Editing a nanobody against a DUF2190 family protein

The target is a DUF2190 family protein, possibly just one domain of it. The site addressed by the binder, a 120-residue nanobody, is a patch of strands and loops rich in threonine and glycine.

Target sequence: MAKNQRYTHNRHISLTAPAGGAVSGNPYKIGQYVGVAQTSAAAGEKFTLWLDGSYDLTVTGTLTEGQAVYITGANALTATATGNYPFGVANAAKGTGSGVVEVAPFGKITNTAAL

Starting nanobody sequence: QVQLQESGGGLVQAGGSLRLSCAASGSILSDSDAGWYRQAPGKQRELVAAISIGGGKVYANSVKGRFTISRDNAANTVYLQMNSLKPEDTAVYYCNVDRIPRGTDYYEYWGQGTQVTVSS

Structure prediction before any mutation:
Amino acid sequence: MAKNQRYTHNRHISLTAPAGGAVSGNPYKIGQYVGVAQTSAAAGEKFTLWLDGSYDLTVTGTLTEGQAVYITGANALTATATGNYPFGVANAAKGTGSGVVEVAPFGKITNTAAL
Amino acid sequence: QVQLQESGGGLVQAGGSLRLSCAASGSILSDSDAGWYRQAPGKQRELVAAISIGGGKVYANSVKGRFTISRDNAANTVYLQMNSLKPEDTAVYYCNVDRIPRGTDYYEYWGQGTQVTVSS
Repeated sequence: MAKNQRYTHNRHISLTAPAGGAVSGNPYKIGQYVGVAQTSAAAGEKFTLWLDGSYDLTVTGTLTEGQAVYITGANALTATATGNYPFGVANAAKGTGSGVVEVAPFGKITNTAAL
Repeated sequence: QVQLQESGGGLVQAGGSLRLSCAASGSILSDSDAGWYRQAPGKQRELVAAISIGGGKVYANSVKGRFTISRDNAANTVYLQMNSLKPEDTAVYYCNVDRIPRGTDYYEYWGQGTQVTVSS
């Protein structure tokens, strides 16, 4: 254990809710954090974002098992990489259209959108 | 308006093969997901196979190893090769194309369906 360690784990974090607020169960990107809100909050108030685990989330587009899932600037999940940010991995396959699939968030990402 | 026209359905003996085609009007396939769905009388429509923009393929468990989805972007056509057909495959087969220009805004197109009947 490093002597400068503050916490042993960082599985969730308290963050300021974005414009439009945060809704429990929804995915969010806050800076370099990506995850699923545990709590709801109005814009500017603190909410808890879970950075790991897996969640049944609505994703647009066809996915194979293990495929990367992306998040838009509006915090919507998509199989489309171009113009969107990494969010996580699909734990199961999904057919065409919009639908629910188990997704595991990466937790911390680069802020670079996929090309 | 995008229109989808299915072809290749018909009556076939069990163990036989059919190839379904779905021709799309316009050059939309390169930025679209495509799929085949089927509906038997009294049942809900179910996914048979899907192919993503990136070429990833998804199959229903009941058709894995027997059916193959493919597409030809130059011909703007999606195919379903159906081998080792069983009476349980009897259904109306629908082509679906989902155009996804910006991630979550998408335009959903469906064909009118083609009947596949597998006799024992």

The site includes target Thr60 to Thr64, a target loop from Ala93 to Gly97, and nearby strand residues. Such a surface offers hydroxyls and backbone groups for hydrogen bonding, along with small nonpolar patches.

Numbering runs sequentially along each chain and follows no antibody scheme. All edits are to the binder, and each candidate is made from and compared with the incumbent, the best design so far. All structures and binding effects here are inferred by computation, not measured.

Candidate 1. Asp98Leu/Tyr106Glu, both in CDR3, has a strongly negative predicted effect. In the starting design, binder Asp98 hydrogen-bonds to the backbone of target Gly97, and binder Tyr106 rests against target Thr60, Gly97 and Ser98. The variant cannot be placed reliably on the target. Leucine's side chain forms no hydrogen bonds, and glutamate replaces a ring with a charge, so either edit could be responsible.

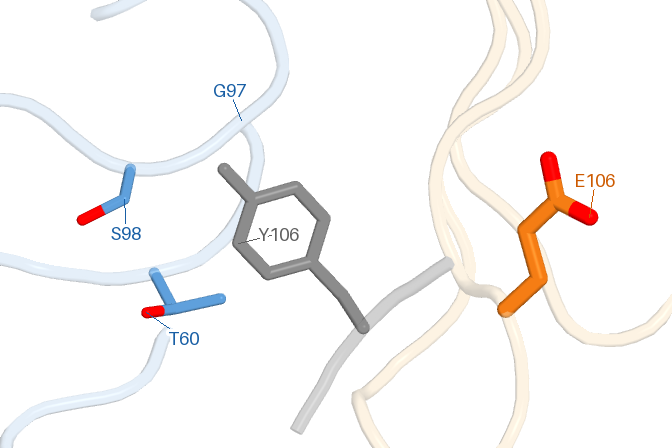
Tyr106Glu is overlaid on the earlier pose, with the old side chain gray, the new one orange, and target Thr60, Gly97 and Ser98 blue. In every panel, a dashed line is a polar contact in that particular model; the text counts only contacts that most of the models share.

Candidate 2. With Ala50Thr/Lys57Glu in CDR2, predicted binding is much weaker. Binder Ala50 grazes target Thr62, Gly95 and Thr96, while binder Lys57 only brushes target Thr64. No dependable complex emerges. Threonine may be too bulky this close to the target loop, but its effect cannot be separated from the charge reversal.

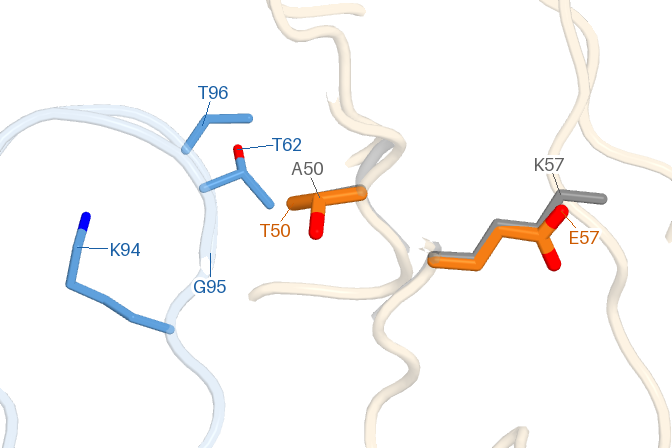
Ala50Thr/Lys57Glu is overlaid on the earlier pose beside target Thr62, Lys94, Gly95 and Thr96.

Candidate 3. Ser52Gly/Gly56Asn/Tyr106Ser, spanning CDR2 and CDR3, improves predicted binding and becomes the incumbent. Where binder Gly56 only skimmed target Thr64, the asparagine hydrogen-bonds to the target Thr62 backbone and to target Gln67, which it also lies against. The smaller residues at binder positions 52 and 106 give up most of their packing, on target Thr62 and around target Thr60 respectively. Other contacts adjust: binder Asp33 shifts its packing from target Thr62 to Thr96, for example, and binder Val58 gains contact with target Thr62. The new amide is a plausible source of the gain, though no edit is isolated.

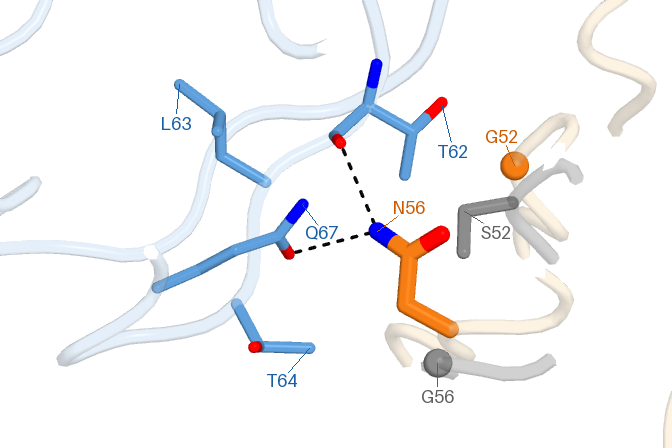
Gly56Asn and Ser52Gly appear with target Thr62, Leu63, Thr64 and Gln67.

Candidate 4. Asp33Ser/Lys57Asp/Val58Pro, in CDR1 and CDR2, is predicted to bind far more weakly. Binder Asp33 hydrogen-bonds to the side chain and backbone of target Thr62, and binder Val58 nestles against target Thr62, Thr64 and Ala93. The variant's placement is uncertain. Serine may be too short to reach, proline may distort the backbone, and the charge reversal could also contribute.

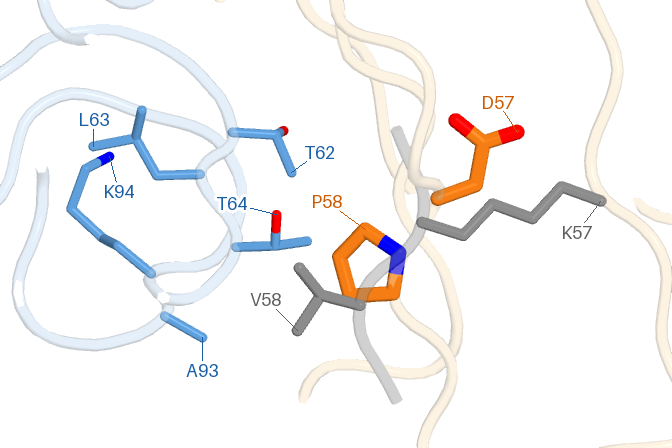
Val58Pro and Lys57Asp are shown near target Thr62, Thr64, Ala93 and Lys94.

Candidate 5. The predicted effect of Ala34Gly/Asp98Asn, in CDR1 and CDR3, is positive, and both edits are carried forward. Binder residue 34 remains in faint contact with target Thr96. Binder residue 98 still leans on target Gly97, but its hydrogen bond moves from that residue's backbone to target Thr96. An amide can donate as well as accept hydrogen bonds, which may suit the threonine hydroxyl, although added flexibility from glycine might also help.

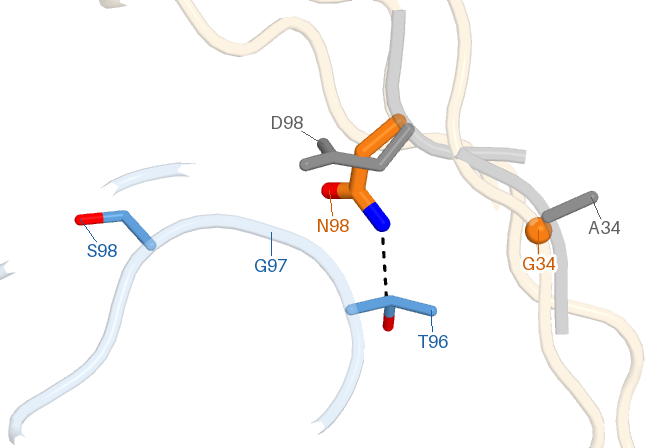
Asp98Asn and Ala34Gly are drawn with target Thr96, Gly97 and Ser98.

Candidate 6. Asp33Phe/Ala50Arg/Gly103Ala alters every CDR and sharply reduces predicted binding. In the incumbent, binder Asp33 now bonds to the target Gly97 backbone as well as to target Thr62. Binder Ala50 sits against target Gly95, and the backbone of binder Gly103 hydrogen-bonds to target Thr78. The variant has no convincing bound arrangement, plausibly because phenylalanine removes polar contacts and both it and arginine demand much more room.

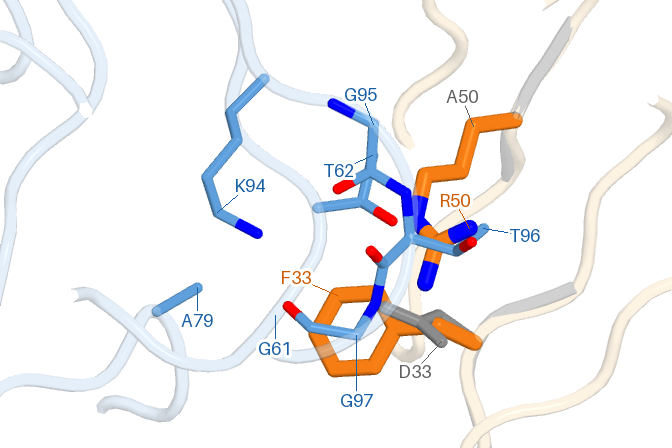
Asp33Phe and Ala50Arg are superimposed on the earlier pose near target Thr62, Gly95, Thr96 and Gly97.

Candidate 7. Asp33Gln alone, in CDR1, makes predicted binding much weaker. The aspartate links target Thr62 and Gly97 through hydrogen bonds while resting on target Thr96, and no trustworthy complex is found without it. Glutamine is polar but longer and neutral, which suggests that polarity is not enough here.

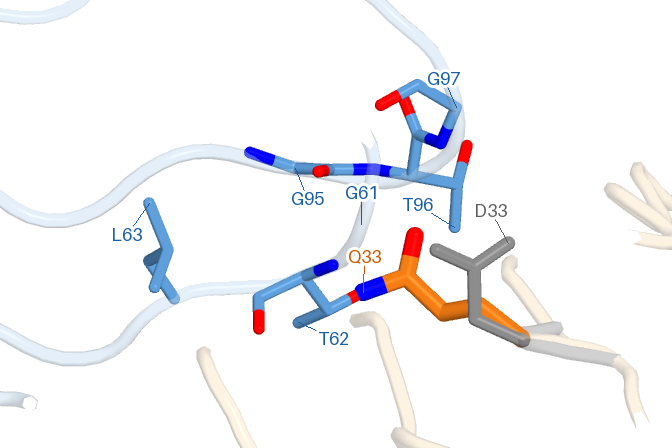
Asp33Gln is laid over the earlier pose among target Gly61, Thr62, Thr96 and Gly97.

Candidate 8. Asp33Asn, at the same CDR1 position, also has a large negative predicted effect. Asparagine nearly matches aspartate in size, yet the binder's position becomes uncertain. Backbone NH groups and hydroxyls are good partners for a carboxylate, so the link between target Thr62 and Gly97 may depend on the charge or on having both oxygens as acceptors. The same substitution was part of a predicted gain at binder position 98, a reminder that its effect depends on the surroundings.

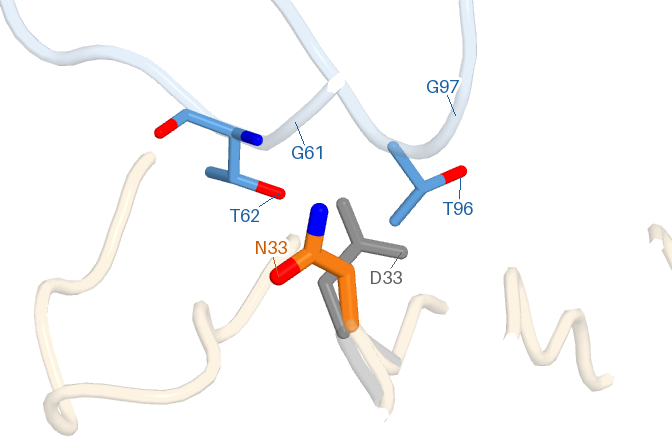
Asp33Asn is set on the earlier pose with target Gly61, Thr62, Thr96 and Gly97.

Candidate 9. For Gly35Asp/Gly52Pro/Lys57Gly, in CDR1 and CDR2, predicted binding is greatly reduced. The original residues make only glancing contact with target Thr96, Thr62 and Thr64 respectively, and the variant cannot be positioned with confidence, so contacts explain little. Replacing the glycines could cause crowding or backbone strain.

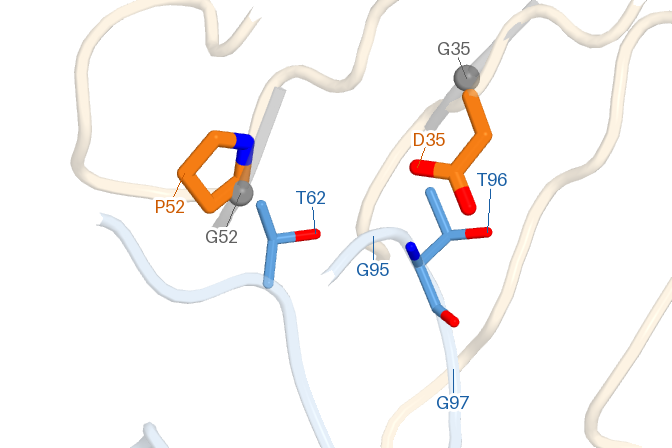
Gly52Pro and Gly35Asp are overlaid on the earlier pose beside target Thr62, Gly95, Thr96 and Gly97.

Candidate 10. With Thr104Gly in CDR3, the nanobody is predicted to bind more tightly and becomes the incumbent. The threonine lay against target Ala76, whereas glycine only grazes target Thr60 and Thr72. The gain belongs to this edit, but those contacts do not account for it. Glycine may let the loop settle into a more comfortable shape.

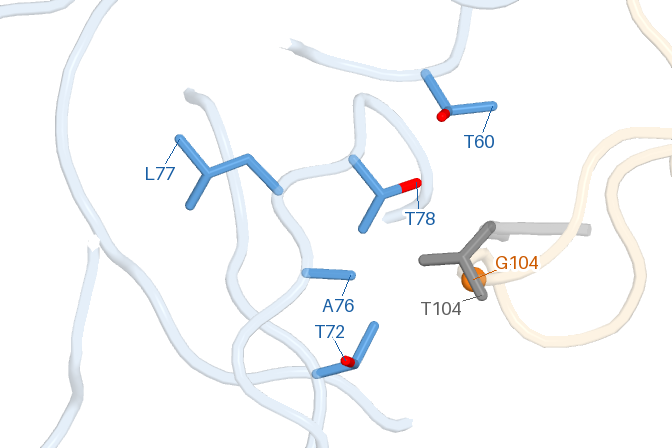
Thr104Gly is shown with target Thr60, Thr72, Ala76 and Thr78.

Candidate 11. Asn96Ser, at the base of CDR3, leaves predicted binding far weaker. Binder Asn96 hydrogen-bonds to target Thr96, while serine keeps only marginal contact with it. The shorter side chain probably cannot span the gap, even though its hydroxyl is capable of hydrogen bonding.

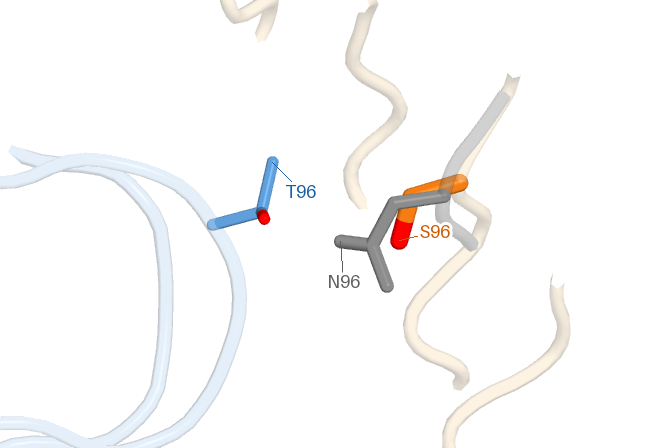
The binder edit Asn96Ser appears beside target Thr96.

Candidate 12. The predicted effect of Ala50Val, in CDR2, is strongly negative. Alanine lightly touches target Thr62, Gly95 and Thr96, and with valine no reliable complex is obtained. Valine branches close to the backbone, like the threonine in candidate 2, and may crowd a space that has room for little more than a methyl group.

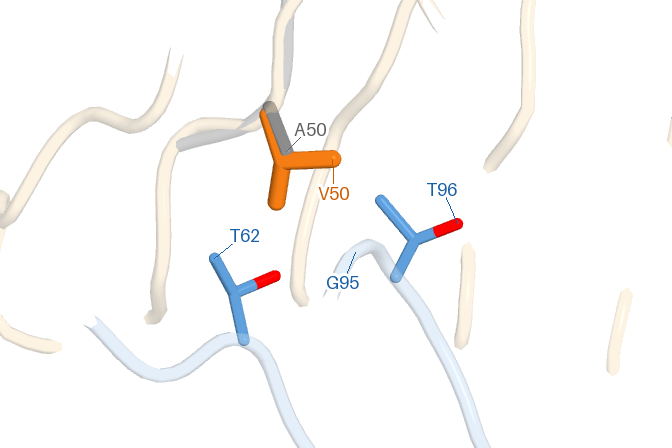
Ala50Val is superimposed on the earlier pose with target Thr62, Gly95 and Thr96.

Candidate 13. Asp31Ile/Gly52Ser/Asn98Leu, with an edit in each CDR, is predicted to bind much more weakly. Binder Asp31 has no consistent target contact, and serine at binder position 52 was compatible with the starting complex. Suspicion therefore falls on leucine, which cannot keep the hydrogen bond from binder Asn98 to target Thr96. As in candidate 1, however, it is not tested alone, and the variant's placement is unresolved.

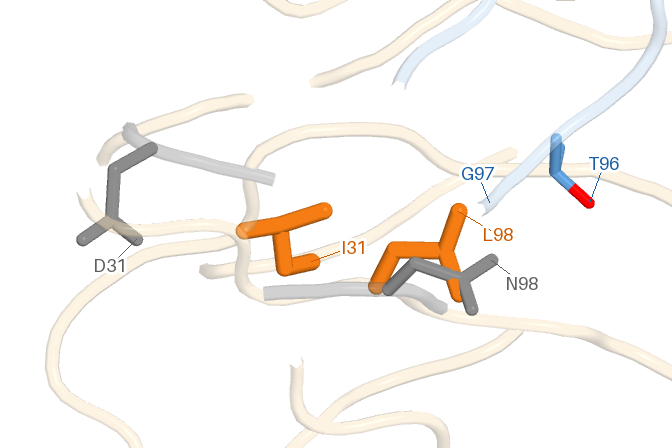
Asn98Leu and Asp31Ile are laid over the earlier pose with target Thr96 and Gly97.

Candidate 14. Ala50Asn, in CDR2, greatly reduces predicted binding. Alanine's light contacts with target Thr62, Gly95 and Thr96 give way to a complex that cannot be modelled with confidence. Since a polar amide and nonpolar valine each fare badly, size looks like the shared problem.

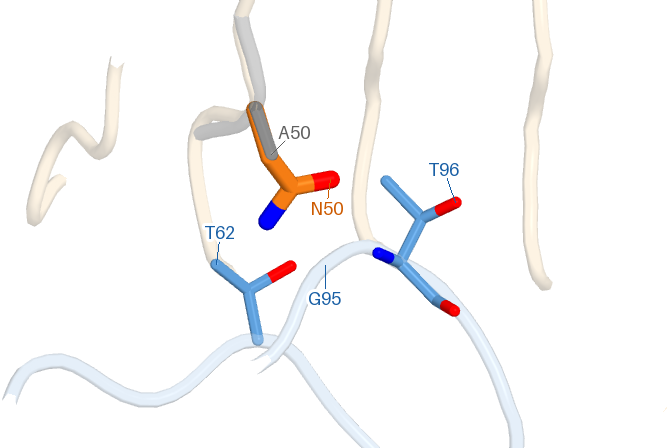
Ala50Asn is set on the earlier pose next to target Thr62, Gly95 and Thr96.

Candidate 15. Predicted binding is far weaker with Gly52Ile in CDR2. Glycine just reaches target Thr62, and the isoleucine variant finds no well-defined position. Serine fitted here in the starting design, so the likely limit is on bulk, with a large branched side chain holding CDR2 away from the target.

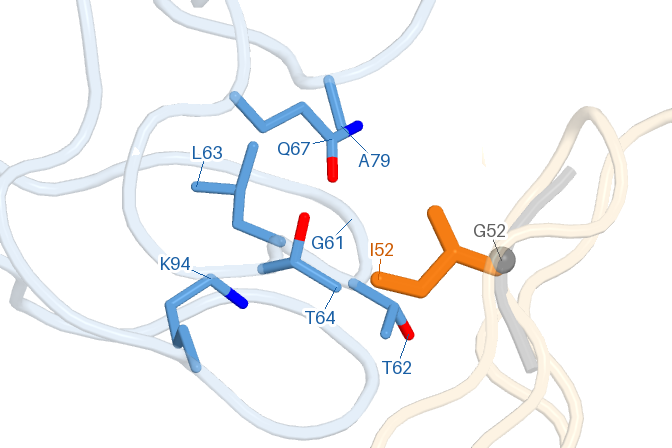
Gly52Ile is overlaid on the earlier pose near target Thr62, Leu63, Thr64 and Gln67.

Candidate 16. Val58Ala, in CDR2, has a large negative predicted effect. Valine fits against target Thr62, Thr64 and Ala93, whose methyl groups offer a small nonpolar patch. Alanine yields no dependable complex, probably because it is too short to cover that patch.

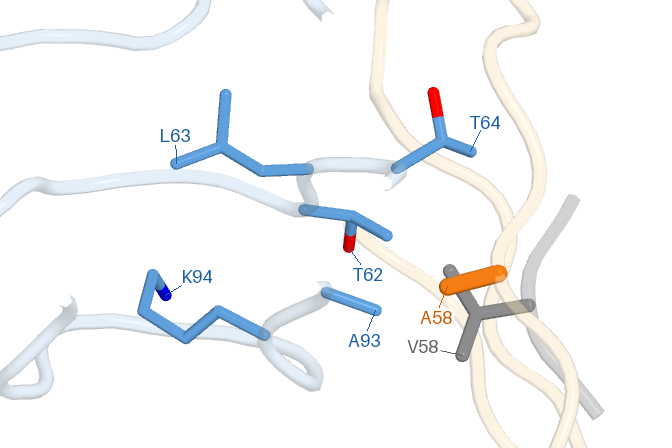
Val58Ala is drawn with target Thr62, Thr64 and Ala93.

Candidate 17. The CDR2 pair Ile51Val/Asn56Leu is predicted to bind far more weakly. Binder Ile51 hardly meets target Thr62, but binder Asn56 hydrogen-bonds to that residue's backbone and to target Gln67. The variant cannot be placed reliably. Leucine resembles asparagine in shape while lacking its polar groups, a likely cost, though the valine could also alter how the loop is supported.

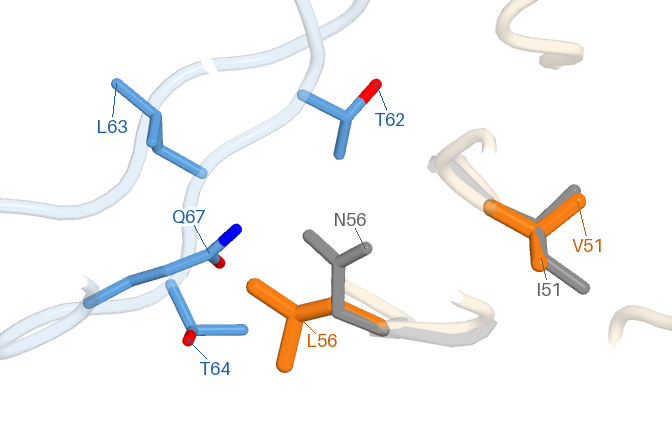
Asn56Leu and Ile51Val are superimposed on the earlier pose with target Thr62, Leu63, Thr64 and Gln67.

Candidate 18. Gly103Asn, in CDR3, leaves predicted binding essentially unchanged, and the incumbent stays. The hydrogen bond from the glycine backbone to target Thr78 disappears, and asparagine merely brushes target Thr72 and Ala76. Meanwhile the backbone of binder Ile100 gains a hydrogen bond to target Thr80, which may offset the loss.

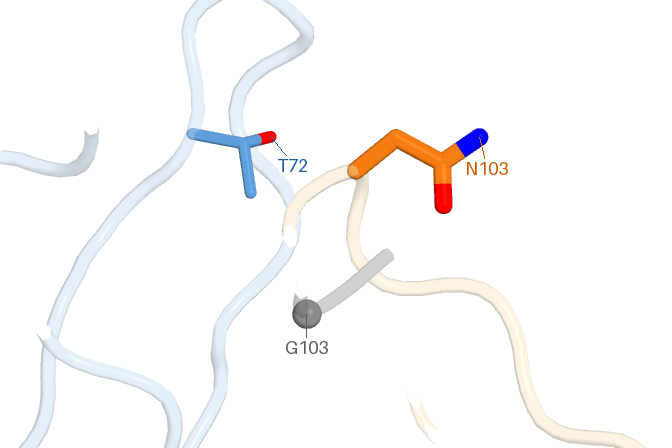
Gly103Asn is shown near target Thr72, with the earlier binder laid onto the new pose.

Candidate 19. With Asp33Thr/Gly103Arg/Ser106Ala, in CDR1 and CDR3, predicted binding is sharply reduced. No credible complex remains to compare with the incumbent, where binder Gly103 bonds to target Thr78 and binder Ser106 makes only slight contacts. Losing the carboxylate between target Thr62 and Gly97 could be enough, judging from candidates 7 and 8, but the other edits may contribute.

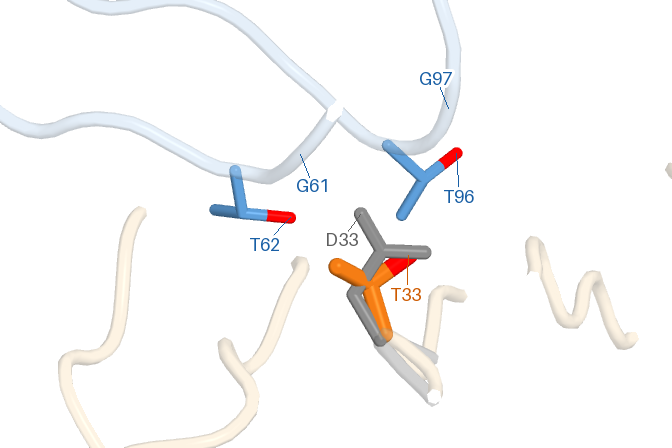
Asp33Thr is laid over the earlier pose beside target Gly61, Thr62, Thr96 and Gly97.

The best design overall is candidate 10, which carries Ala34Gly/Ser52Gly/Gly56Asn/Asp98Asn/Thr104Gly/Tyr106Ser. It is predicted to bind much more tightly than the starting nanobody, with moderate confidence in the modelled interface.

Final sequence: QVQLQESGGGLVQAGGSLRLSCAASGSILSDSDGGWYRQAPGKQRELVAAIGIGGNKVYANSVKGRFTISRDNAANTVYLQMNSLKPEDTAVYYCNVNRIPRGGDSYEYWGQGTQVTVSS

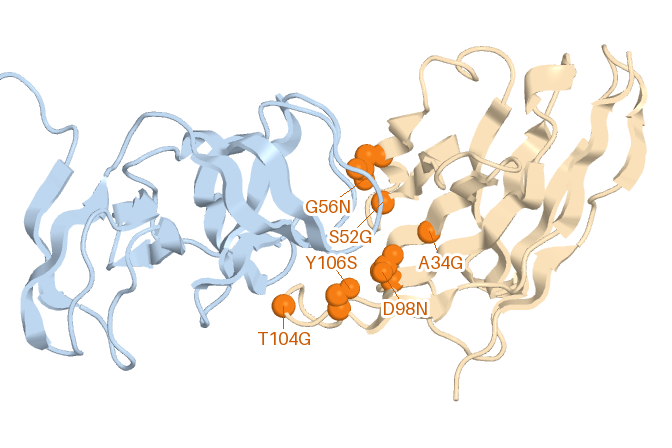
The whole final complex is shown with the target pale blue, the binder pale orange, and side chains that differ from the start as orange spheres.

Against this target, the predictions favor short polar side chains gathered around target Thr62 and Thr96. Single edits give the clearest support to a carboxylate at binder position 33, linking target Thr62 and Gly97, to binder Asn96 reaching target Thr96, and to nonpolar binder Val58 covering target Thr62, Thr64 and Ala93. Amides at binder positions 56 and 98 also appear favorable, though that evidence comes from combined edits. In the final model, framework Tyr37 of the binder hydrogen-bonds to target Thr96, binder Ile100 rests on target Thr60, and the binder Arg102 backbone bonds to target Asn84, but none of these is tested by an edit.

Around those contacts, the predictions favor small binder residues: alanine at 50, little bulk at 52 and glycine at 104, while 103 accepts either glycine or asparagine. They argue against enlarging binder Ala50, putting a bulky residue at binder position 52, shortening binder Val58 or Asn96, or replacing binder Asp33 even with its amide. More tentatively, they disfavor leucine in place of the binder's hydrogen-bonding side chains at 56 and 98.